Mutating a nanobody against a GntR family transcriptional regulator

Target, a GntR family transcriptional regulator from Actinomycetes (possibly one domain of it): MQIVVDHDATEPPYEQVRRQVAAQAADGTLGPGARIPTVRALADTLGLAVNTVAKAYRVLEAEGVVETLGRRGTFIRSRTLTPDASEAAGTAADAYVAQLRRLGLARSEAIRLIEDRWP

Starting nanobody, numbered sequentially along the chain: QVQLVESGGGLVQPGGSLRLSCAASGFTFSKSQMTWVRQAPGKGPEWIATIYISGSAGYDDSTKGRFTISRDNAKNTLYLQMTSLKPEDTALYYCAKYKGYVYNPTPELIAYRGPGTQVTVSS

All structures and binding outcomes here are computed predictions, not measurements.

1. Q: If the nanobody takes S to Y at position 54 and V to W at position 102, is it predicted to lose grip on the target? A: Yes, its predicted grip loosens greatly. Originally, S54 in CDR2 hydrogen-bonds to target D44, and V102 in CDR3 rests against target V4. The variant cannot be placed reliably on the target. Either large ring might crowd the interface, but their effects cannot be separated. The starting nanobody remains the working design.

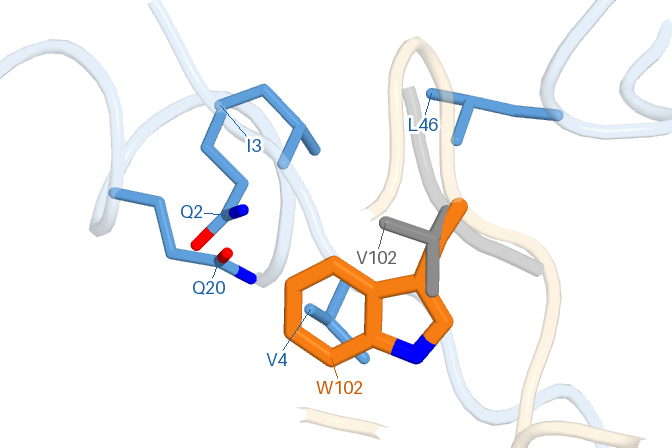
V to W at position 102, overlaid on the earlier pose, with the old side chain gray, the new one orange, and target residues including Q2, I3 and V4 blue. Throughout, dashed lines are the polar contacts of just the one model drawn; the text goes by what most predictions agree on, which may be fewer bonds.

2. Q: Is Y to F at position 101, in CDR3, neutral for predicted binding? A: No, it is beneficial. Both residues form a backbone hydrogen bond with target V5 and lie against target H7 and L46, but F101 also reaches target G47. Dropping the hydroxyl probably lets the ring settle more closely into this patch. This variant becomes the working design.

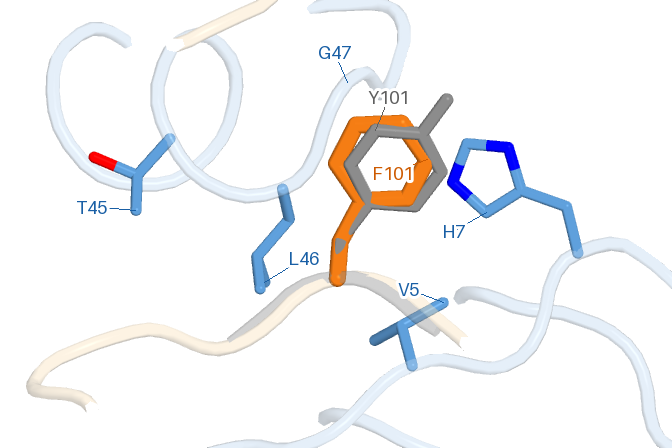
Y to F at position 101, beside target V5, H7, L46 and G47.

3. Q: With S to N at position 56 and G to Y at position 58, both in CDR2, is the variant expected to bind worse? A: Yes, far worse. N56 hydrogen-bonds to target D44 just as S56 does, and position 58 has no lasting contact with the target before or after. The contacts do not explain the drop, and the pair is set aside.

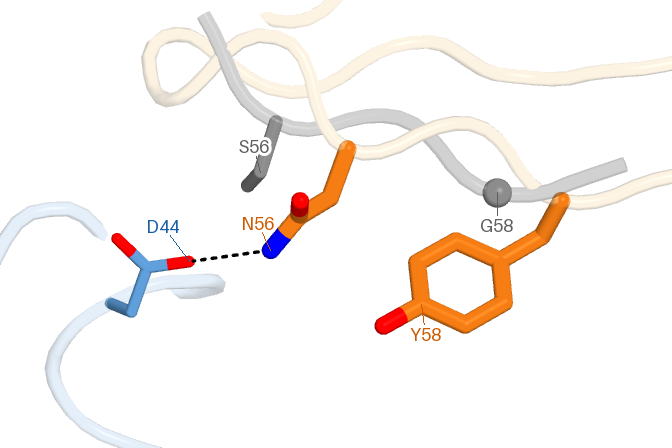
S to N at position 56 and G to Y at position 58, with target D44.

4. Q: Where does N to T at position 104 land relative to the working design? A: Far below it in predicted binding. N104, in CDR3, hydrogen-bonds to the backbone of target M1, while its own backbone bonds to target Q2. With threonine, no dependable complex emerges. Its shorter, branched side chain may miss target M1 or distort the loop. N104 stays.

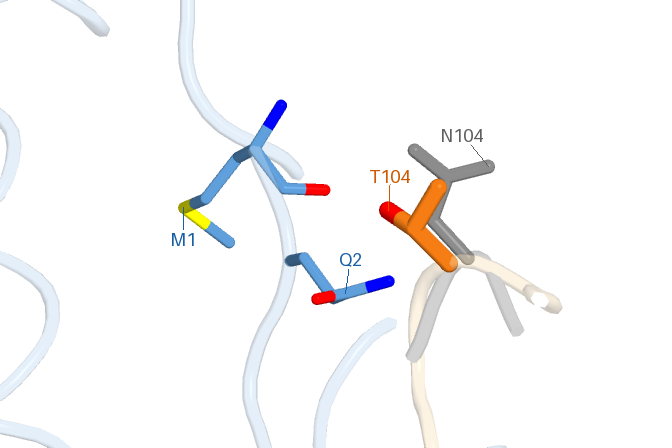
N to T at position 104, overlaid on the earlier pose near target M1 and Q2.

5. Q: Would T to E at position 106 loosen the modelled grip? A: Yes, severely. T106, in CDR3, hydrogen-bonds to target Q2, whereas the variant finds no convincing position on the target. Glutamate is longer, charged and normally unable to donate a hydrogen bond, so it may be a poor substitute for a small hydroxyl side chain. T106 is kept.

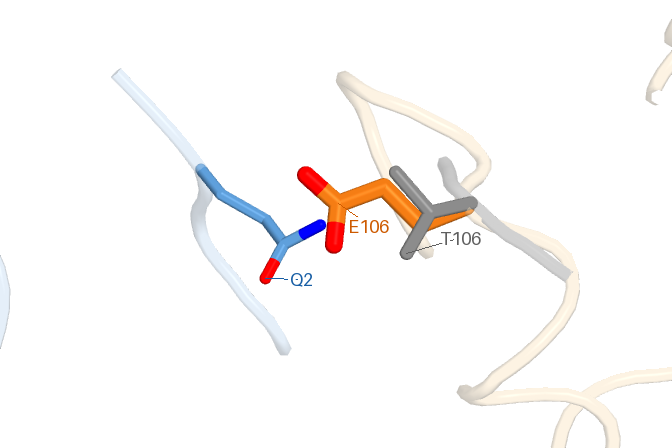
T to E at position 106, overlaid on the earlier pose near target Q2.

6. Q: Is L to Q at position 109 a neutral mutation as far as predicted binding goes? A: No, it is strongly detrimental. L109, in CDR3, leans on target Q2, and with glutamine the nanobody's placement becomes uncertain. Even a polar target residue has carbon atoms to pack against, which may suit leucine better. L109 remains.

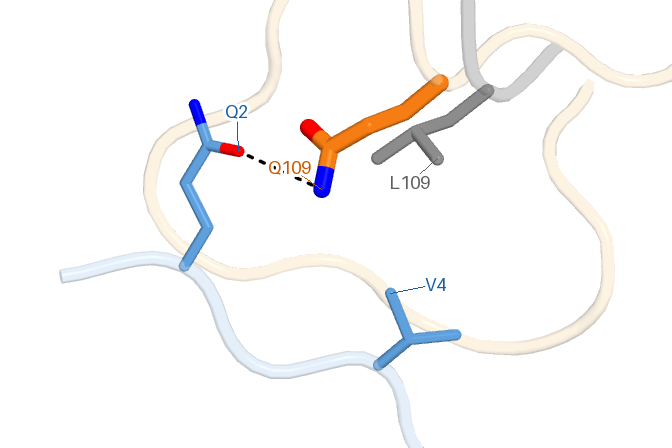
L to Q at position 109, with target Q2 and V4.

7. Q: Is the variant with I to A at position 53 predicted to bind worse? A: Yes, much worse. I53, in CDR2, only grazes target G47, and A53 makes no persistent contact. So faint a touch hardly explains the loss; perhaps the branched side chain helps shape the loop. I53 is retained.

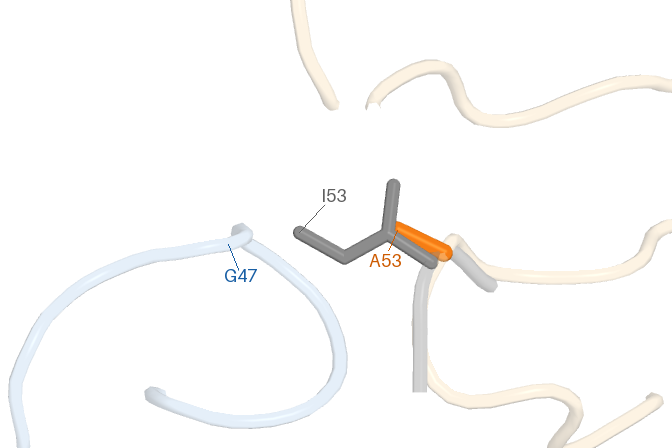
I to A at position 53, near target G47.

8. Q: Where does a variant with G to S at position 58 and Y to F at position 98 land? A: Above the working design in predicted binding. Neither position 58 in CDR2 nor position 98 in CDR3 steadily touches the target, before or after. However, Q33 in CDR1 gains a hydrogen bond to the backbone of target T45. The benefit therefore looks indirect, and neither mutation can be credited alone. Both enter the working design.

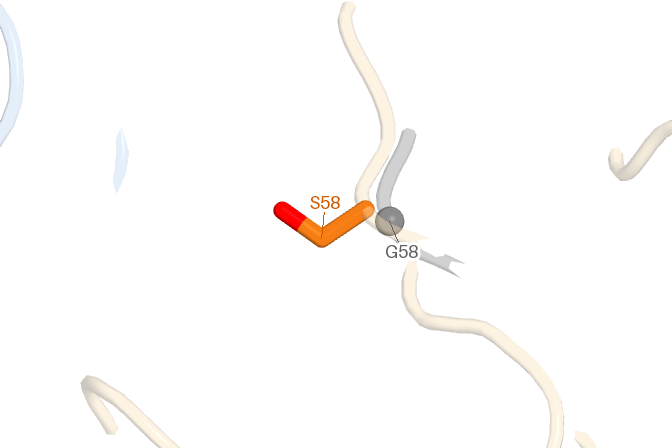
G to S at position 58, with no target residue near enough to show.

9. Q: If position 101 goes from F back to Y, does the modelled grip loosen? A: Yes, it loosens. Y101 keeps the backbone bond to target V5 and the packing against target H7 and L46, but loses target G47. The bond from nanobody Q33 to target T45 also disappears. The hydroxyl again seems to hinder the fit, so F101 stays.

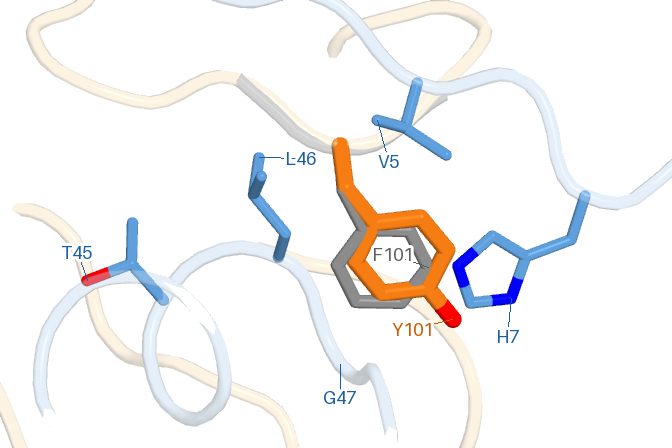
F to Y at position 101, beside target V5, H7, L46 and G47.

10. Q: Is L to M at position 109 neutral for predicted binding? A: Yes, roughly neutral. M109 rests on target Q2 as leucine does, suggesting that another hydrophobic side chain of similar size can serve. Nanobody T106 loses its hydrogen bond to target Q2 at little apparent cost, so losing that bond is unlikely to explain the glutamate result by itself. The working design keeps L109.

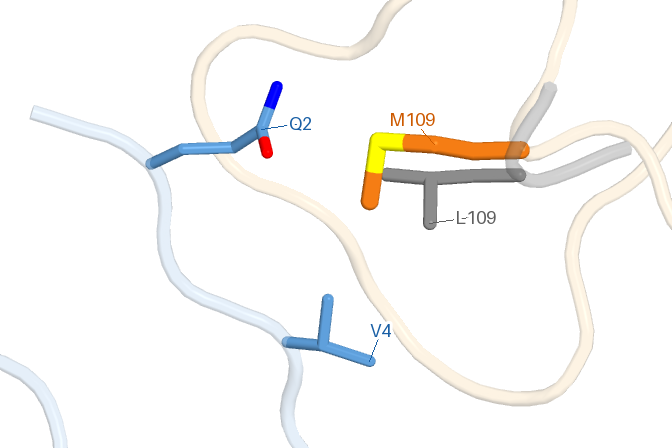
L to M at position 109, with target Q2 and V4.

11. Q: Is V to Y at position 102 expected to make binding worse? A: Yes, far worse. V102 sits against target V4, while the tyrosine variant has no trustworthy binding arrangement. Its neighbours, F101 and Y103, bond backbone to backbone with the target strand, probably leaving little room to accommodate a large ring between them. V102 stays.

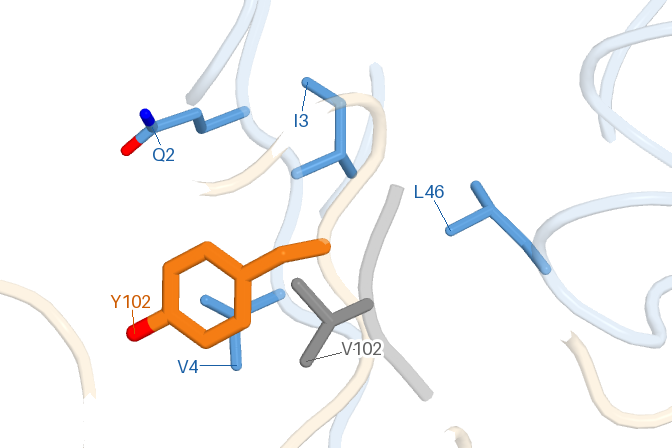
V to Y at position 102, with target Q2, I3, V4 and L46.

12. Q: Where does Y to R at position 103 land relative to the working design? A: Far below it, by prediction. Y103, in CDR3, nestles against target M1, P37, L42 and T45 and shares a backbone hydrogen bond with target I3. The arginine variant yields no reliable complex. A flexible, charged side chain is probably ill suited to this largely nonpolar patch. Y103 is kept.

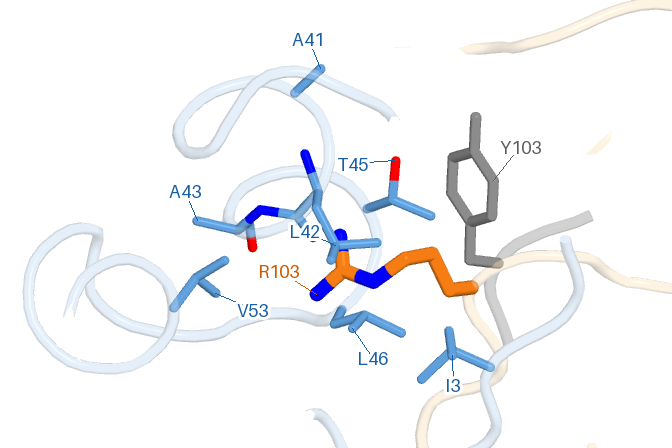
Y to R at position 103, overlaid on the earlier pose near target I3, L42, T45 and L46.

13. Q: Would F to H at position 101, together with L to N at position 109, weaken the predicted grip? A: Yes, it weakens. H101 retains the contacts with target V5, H7 and L46 and adds a hydrogen bond to that leucine's backbone, but loses target G47. N109 replaces packing on target Q2 with a hydrogen bond, while nanobody T106 loses its own bond there. Nanobody V102 and Y103 gain packing against target Q2 and L46, respectively. The new contacts may not repay the lost hydrophobic ones, though neither mutation is isolated. Neither is carried forward.

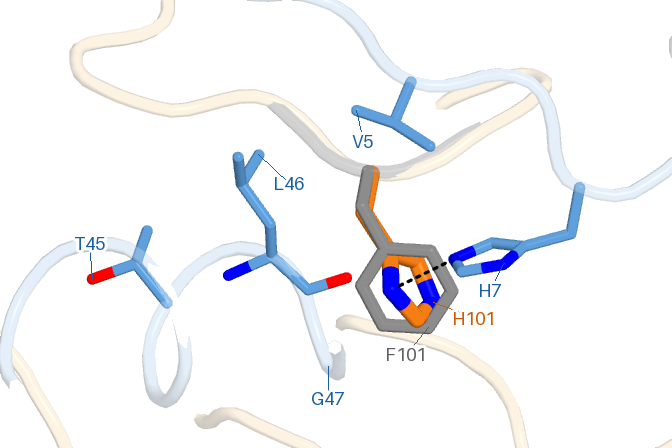
F to H at position 101, beside target V5, H7, L46 and G47.

14. Q: Is I to T at position 53 neutral for computed binding? A: Yes, about neutral. Like alanine, threonine gives up the light touch on target G47, yet it avoids alanine's penalty. Threonine and isoleucine both branch at the beta carbon, so shape may matter more here than that contact. The working design keeps I53.

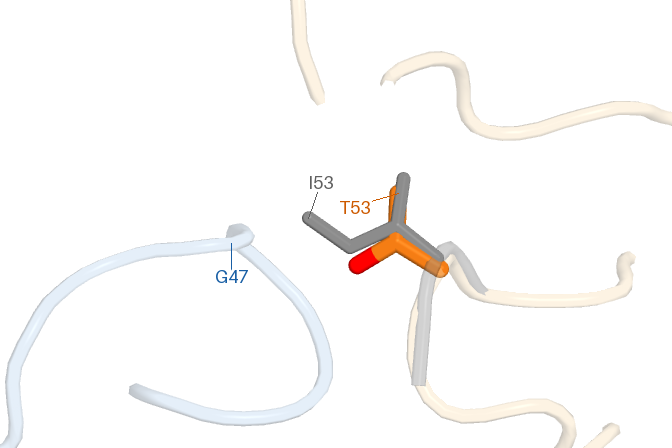
I to T at position 53, near target G47.

15. Q: Is the variant with only S to N at position 56 predicted to bind worse? A: No, better. N56 preserves the hydrogen bond to target D44, and nanobody Y52 now packs against that aspartate too. The longer amide may allow a closer fit around it. This points toward Y58 as the trouble in variant 3, although the working design has changed since then. N56 is adopted.

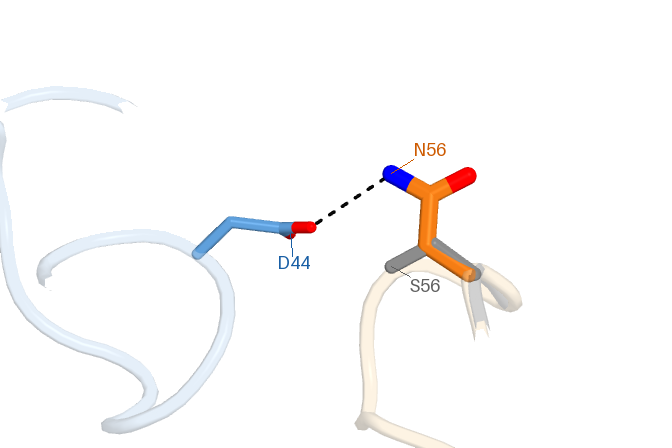
S to N at position 56, with target D44.

The best design overall carries N56, S58, F98 and F101, and is predicted to bind far better than the start, with a confidently modelled interface.

Its sequence: QVQLVESGGGLVQPGGSLRLSCAASGFTFSKSQMTWVRQAPGKGPEWIATIYISGNASYDDSTKGRFTISRDNAKNTLYLQMTSLKPEDTALYYCAKFKGFVYNPTPELIAYRGPGTQVTVSS

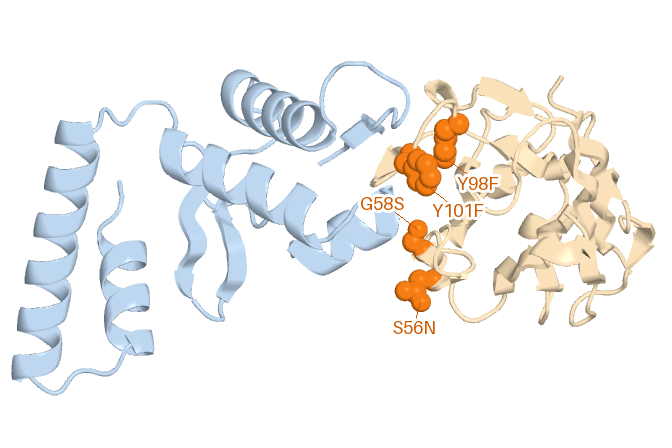
The whole final complex, with the target pale blue, the nanobody pale orange, and side chains that differ from the start as orange spheres.

What, then, does this target want from a binder? The predictions favor a CDR3 that pairs its backbone with target I3 and V5, using phenylalanine at 101, compact valine at 102 and tyrosine at 103 against the largely nonpolar patch. Near target M1 and Q2, they favor nanobody N104, T106 and a hydrophobic leucine or methionine at 109.

At the target helix, they favor hydrogen bonds from nanobody S54 and N56 to target D44 and from nanobody Q33 to the backbone of target T45, with nanobody Y52 lying against both residues. A beta-branched side chain at 53 and the pairing of S58 with F98 appear to help indirectly. The predictions argue against large rings at 102, arginine at 103, threonine at 104, glutamate at 106, glutamine at 109, alanine at 53 and probably tyrosine at 58.